Changing a minibinder against a Halalkalicoccus protein

The target was a halobacterial output domain-containing protein from Halalkalicoccus, possibly a single domain of it: MDEHSRTVDIADWEAIVSELDRFCVDGMTHVESDMAHCTIGDATIEIHADGRVAGSMPLHEFDGVIETLEFDHVGGTISAESEEITYTFRRPGETIT

The starting minibinder was: RYRIDVYLYYLKDSNKYILIIEENGKINIYLVDRETKEVLGTITLDADASEEEIEEAILELLQ

Co-folded model of the target and the binder:
Amino acid sequence: MDEHSRTVDIADWEAIVSELDRFCVDGMTHVESDMAHCTIGDATIEIHADGRVAGSMPLHEFDGVIETLEFDHVGGTISAESEEITYTFRRPGETIT
Amino acid sequence: RYRIDVYLYYLKDSNKYILIIEENGKINIYLVDRETKEVLGTITLDADASEEEIEEAILELLQ
Repeated sequence: MDEHSRTVDIADWEAIVSELDRFCVDGMTHVESDMAHCTIGDATIEIHADGRVAGSMPLHEFDGVIETLEFDHVGGTISAESEEITYTFRRPGETIT
Repeated sequence: RYRIDVYLYYLKDSNKYILIIEENGKINIYLVDRETKEVLGTITLDADASEEEIEEAILELLQ
């Protein structure tokens, strides 16, 4: 039972925009007709209506074509998945030290 | 089947962060200055490293 998680097909643009906006609670969401992105601190995920996802983290960049997105609002992750790859975008955290 | 996972943790009361990159069969752990983007320390572990090994590596970087 995944009350706090949601898997969305990349073709469902309205669901993607809605879930990304919910996900981006401590960041900045920007939405256009064919692209939406969320920036939290030094981390950005960008989702395109044509199925491309780009992730930008310090020292690491991802760019790929994906088929589904799993939004975990409680766990703070977006998992972008295809047959070849799983890219997990994770909200930046704060450590006790 | 190829997995990429990146963890970013800001250090409390510090201008530094810990970055953990799991990719290409390795776990790379970086201590980074947030303002300059300078890598202050690096530890590389095998992808099968235990959670304890990762925690020990982070503690070593923070010493």

The site centered on target strand I85 to R90 and its flanking loops, with target M57, P58, L59, H60 and F62 forming a largely nonpolar patch alongside. The binder's first strand paired with the target through backbone hydrogen bonds, while its second and third strands covered the patch. All structures and outcomes here are computed predictions, untested by experiment.

Each variant changed the parent, meaning the best binder so far, and was compared with it.

The variant D5Q, K12T, I21S and R34H was far inferior by the score. In the parent, binder D5 and R34 formed salt bridges with target R90 and D42, binder I21 lay against target H60, and loop residue K12 only grazed the target. Lost charge pairing and packing may both have mattered, but the variant could not be placed reliably.

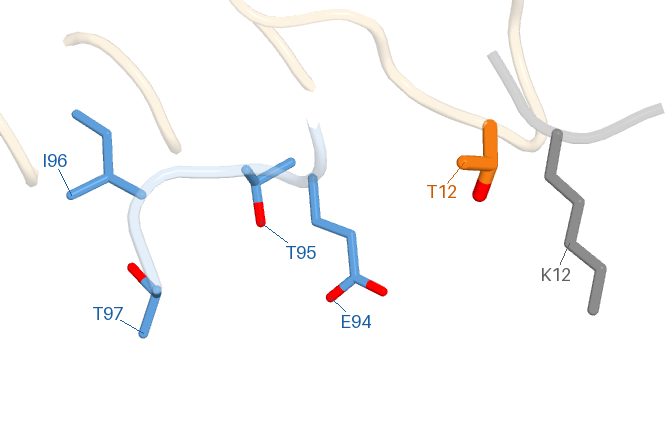
K12T is shown with the old side chain gray, the new one orange and target E94, T95, I96 and T97 blue. The close-ups each come from a single predicted structure, whose polar contacts are dashed; the description keeps to bonds found in a majority of the models.

Combining R1P, Y2P, V6F and L11F gave a far inferior score and no dependable model of the complex. Binder Y2 had hydrogen-bonded to the backbone of target E84 and T86, a pairing that proline, lacking an amide hydrogen, would probably disrupt. Phenylalanine may also have crowded the space V6 occupied against target M57 and H60.

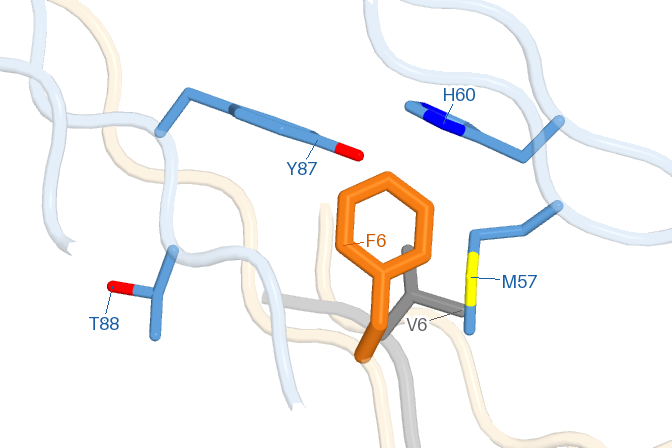
V6F is laid onto the parent's pose beside target M57, H60, Y87 and T88.

With R3E and E23D, the binder scored as inferior, and its placement was uncertain. Second-strand E23 had hydrogen-bonded to target H60, which the shorter aspartate might not reach. Binder R3 only brushed target T86, though reversing its charge may have been unwelcome on this acidic target.

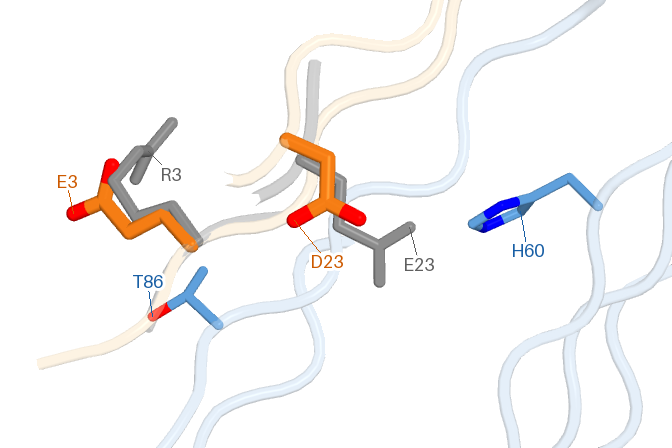
R3E and E23D are shown with target H60 and T86.

The changes I4Y, D5H, Y10S and L11H proved far inferior by the score. Binder I4 had nestled among target F62, I85 and Y87, where tyrosine may be too bulky. The changes also removed the side chains linking binder D5 to target R90 and binder Y10 to target D42. No reliable structure emerged to separate these possibilities.

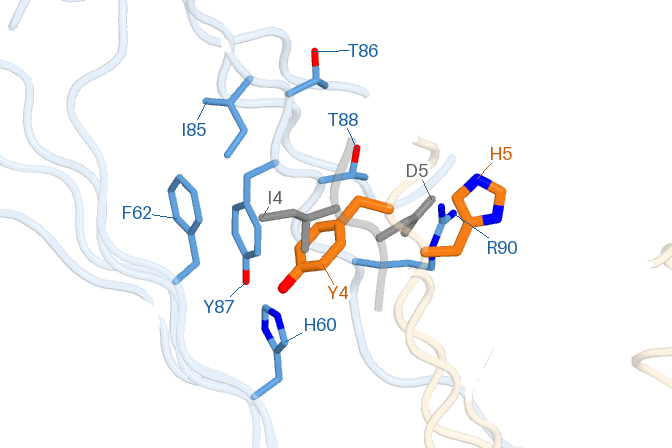
I4Y and D5H are laid onto the parent's pose near target F62, I85, Y87 and R90.

Y9M with K12P was superior by the score and became the parent. Binder M9 kept the tyrosine's contact with target T95 but not G93, and P12 stayed at the margin. Elsewhere, binder V6 gained packing with target Y87 and a backbone hydrogen bond to target T88, while binder Y7 lost its hydrogen bond to target R90. Proline may have steadied the loop after the first strand, but neither change was tested alone.

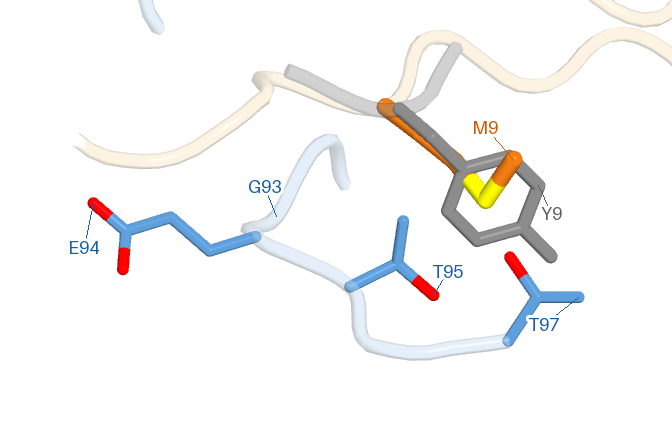
Y9M is shown with target G93, E94, T95 and T97.

The score rated Y2N with R3S far inferior. Binder N2 preserved the backbone pairing but lost the tyrosine's packing against target I85, while position 3 still hardly reached target T86. Farther along the strand, binder Y10 lost a backbone hydrogen bond to target T95.

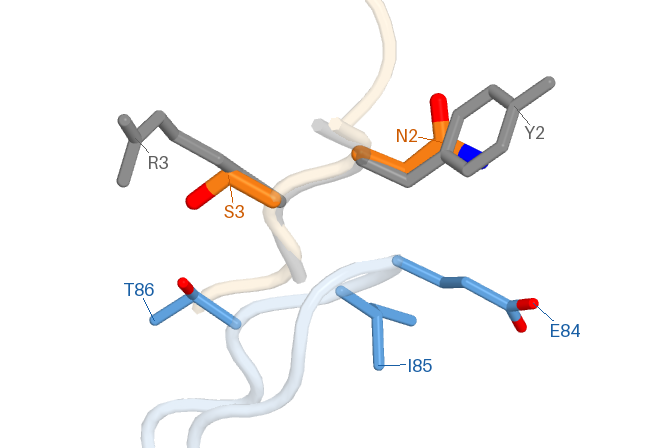
Y2N and R3S are shown with target E84, I85 and T86.

Pairing R3S with N28T also produced a far inferior score. Neither position had much contact before or after, so local interactions did not explain the drop. Elsewhere, binder R1, I4 and V6 lost packing with target E84, I85 and F89, respectively, suggesting a shifted first strand.

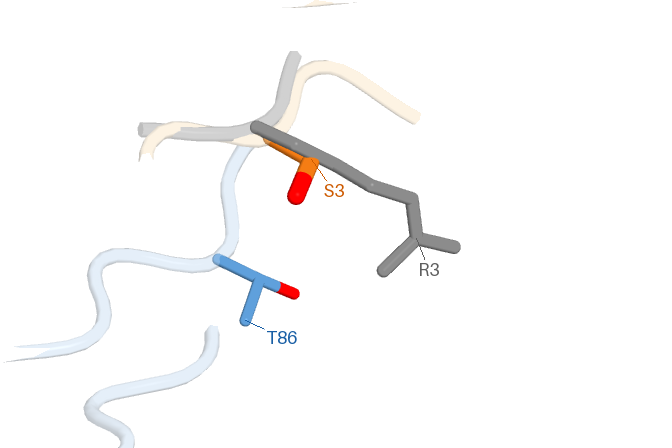
R3S is shown beside target T86.

A variant carrying R3H, I4L, Y7V and E55N scored as far inferior. Binder L4 kept target F62 and Y87 but touched H60 in place of I85, and binder R1 and Y2 lost target I85 too. Binder V7 still met target R90. Leucine's different branching may have altered the fit, although the other changes could have contributed.

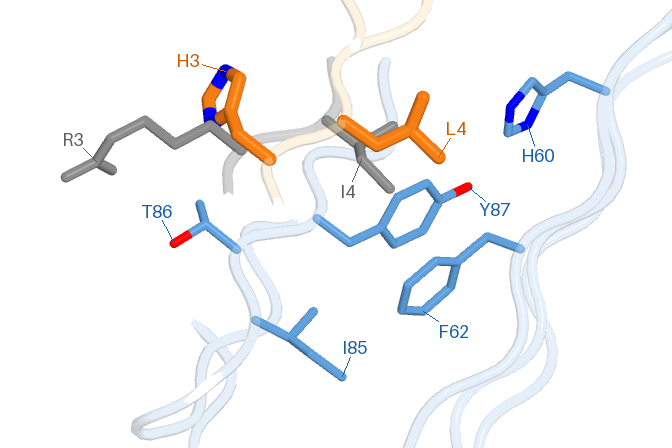
I4L and R3H are shown with target H60, F62, I85, T86 and Y87.

Together, Y2P, L8Q, Y30F and V39R were far inferior by the score, leaving no trustworthy complex. Proline again threatened the strand pairing, and glutamine put a polar group where binder L8 had rested against target P58 and P92. Binder Y30 and V39 had both touched target L59.

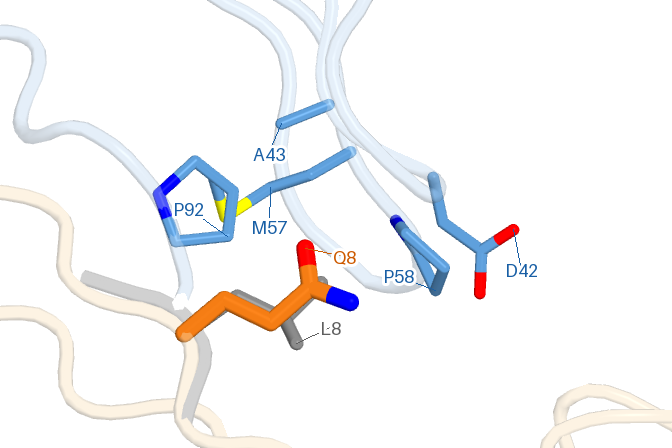
L8Q is shown with target D42, A43, M57, P58 and P92.

R1S with V39K received an inferior score. Serine gave up binder R1's salt bridge to target E81 and hydrogen bond to target S82, whereas loop residue K39 still lay against target L59. Binder I4 also lost contact with target I85, and binder L8 with target P58.

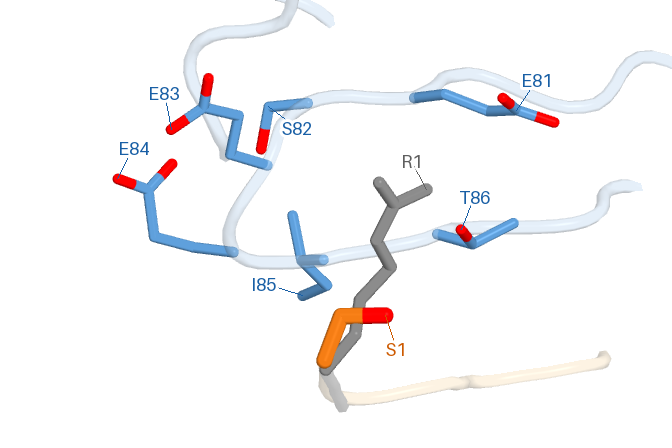
R1S is shown with target E81 through T86.

Y2N with R34D was superior by the score, and both were carried forward. Binder N2 again kept the backbone bonds without packing on target I85, and binder L11 gained contact with target T95. Loop residue R34 no longer had a steady partner, and its replacement put a negative charge near target D42. That would normally be unfavorable, so the contacts did not readily explain the gain.

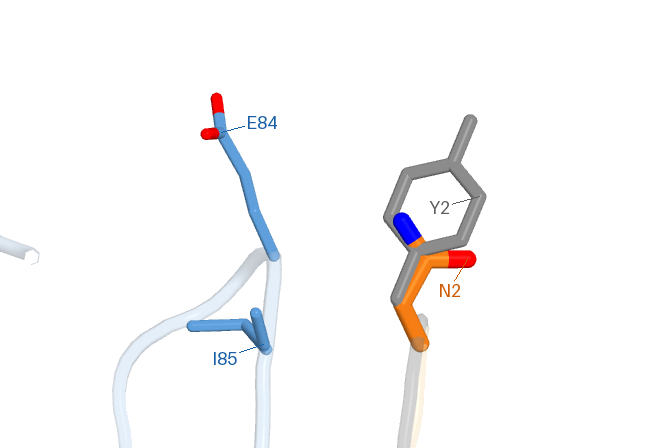
Y2N is shown with target E84 and I85.

The set R1S, R3S, Y17L and V39K earned a superior score and became the parent. Binder S1 retained only packing with target E84, L17 loosened its contact with target P58, and K39 settled against target L59. Binder Y7, L8 and M9 gained contacts with target R91, M57 and E94, respectively, perhaps offsetting the losses. Three of these changes had appeared in inferior variants, a reminder that a change's value can depend on the surrounding sequence.

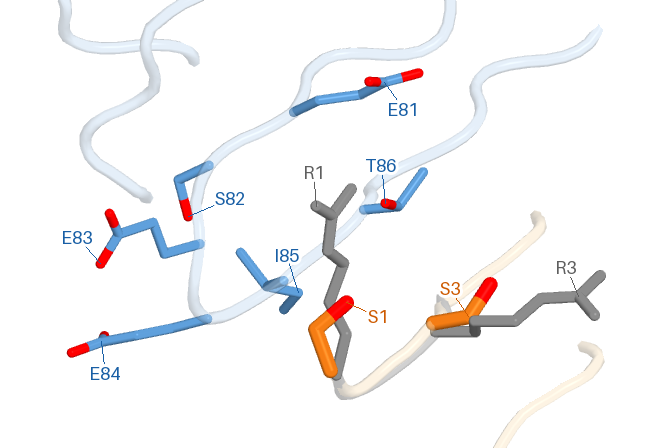
R1S and R3S are shown with target E81 through T86.

By the score, S1R, P12G, L19F and K37M made a far inferior variant. Binder R1 recovered its salt bridge to target E81, but M37 could not keep the one that loop residue K37 had made with target D42. Binder G12 lost contact with target E94, and second-strand F19 traded target L59 for H60. A more flexible loop or a poorer fit on the patch may have added to the cost.

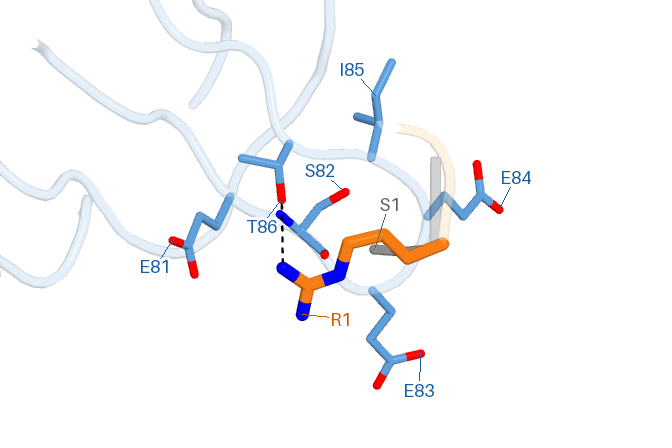
S1R is shown with target E81 through T86.

Introducing L8P, Y10R, L11F and K37Y led to a far inferior score and no reliable placement. Binder L8 and Y10 had both packed against target P92 and hydrogen-bonded to the backbone of target G93. Proline probably disturbed that pairing, and binder Y37 lacked the charge to pair with target D42.

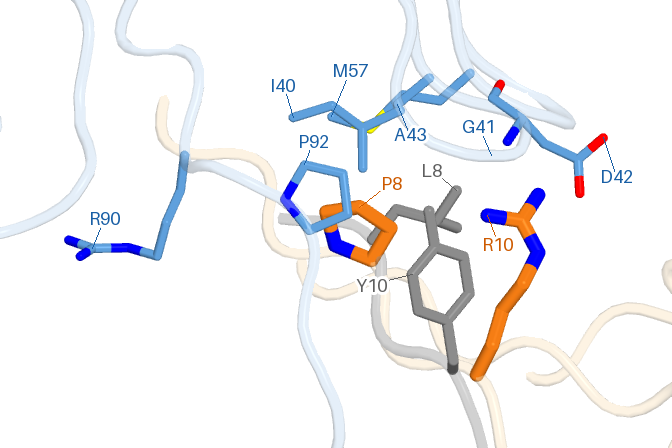
Y10R and L8P are laid onto the parent's pose near target I40, G41, D42, M57 and P92.

L8S with Y10S was far inferior by the score, again without a convincing complex. Serine can make the same backbone bonds, so the loss pointed to the side chains. It could hardly replace binder L8 among target M57, P58 and P92, or reach the backbone of target I40 and G41 as binder Y10 had.

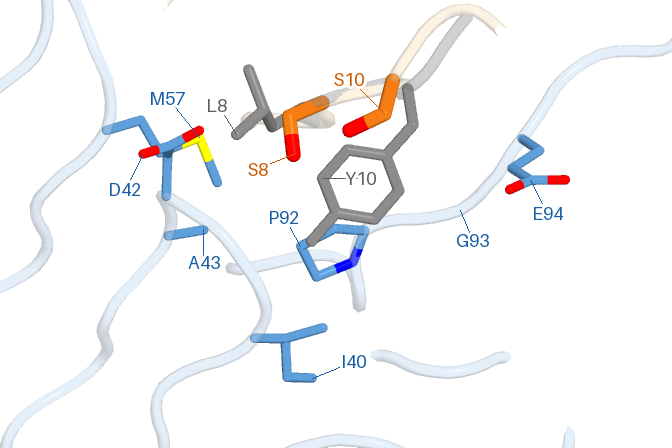
Y10S and L8S are shown near target I40, D42, M57, P92 and G93.

S14T with N28T scored as superior, and both were kept. Neither the loop residue nor the third-strand residue touched the target steadily, before or after. Binder E51 gained contact with target I96 while binder V6 lost target F89, so any benefit was presumably indirect.

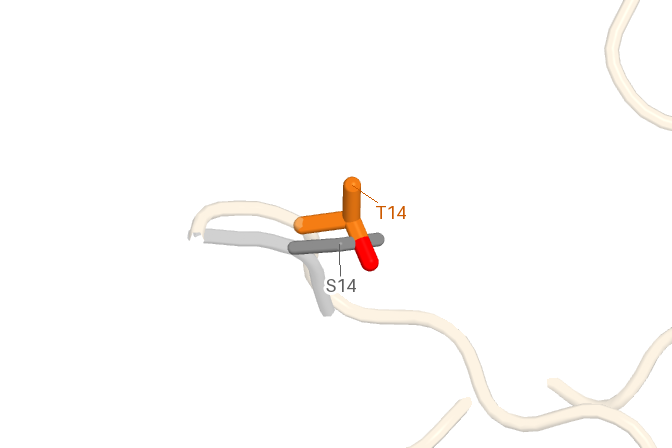
S14T is shown with no target residue close enough to draw.

That variant was the best overall, far superior to the start by the score and with a confidently predicted interface. It carried R1S, Y2N, R3S, Y9M, K12P, S14T, Y17L, N28T, R34D and V39K: SNSIDVYLMYLPDTNKLILIIEENGKITIYLVDDETKEKLGTITLDADASEEEIEEAILELLQ

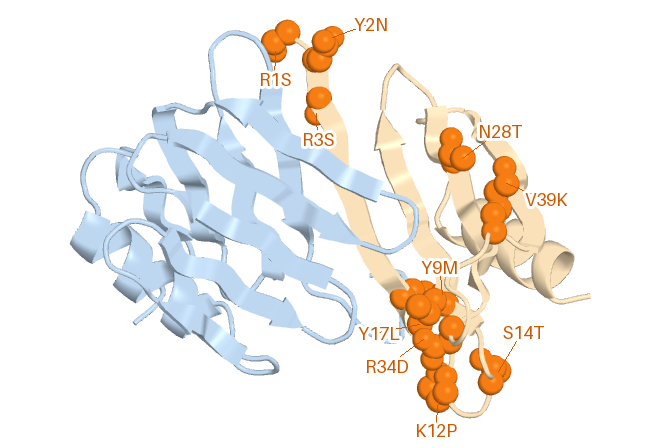
The final complex is shown with the target pale blue, the binder pale orange and side chains that differ from the start as orange spheres.

The predictions favored a binder whose first strand paired with the backbone of target E84, T86, T88, R90 and G93. Along it, they favored aliphatic side chains at I4, V6 and L8 against the nonpolar patch, an acid at D5 facing target R90, and Y7, M9 and Y10 along the following target loop. Binder L19, I21, Y30 and V32 supplied hydrophobic cover for target M57, L59 and H60, a positive K37 met target D42, and the binder's helix rested on target I96.

The predictions disfavored proline at binder positions 2 and 8, extra bulk at 4 and 6, small polar residues at 8 and 10, and loss of the charges at 5 and 37. Because every variant combined changes, these preferences remained inferences rather than isolated effects.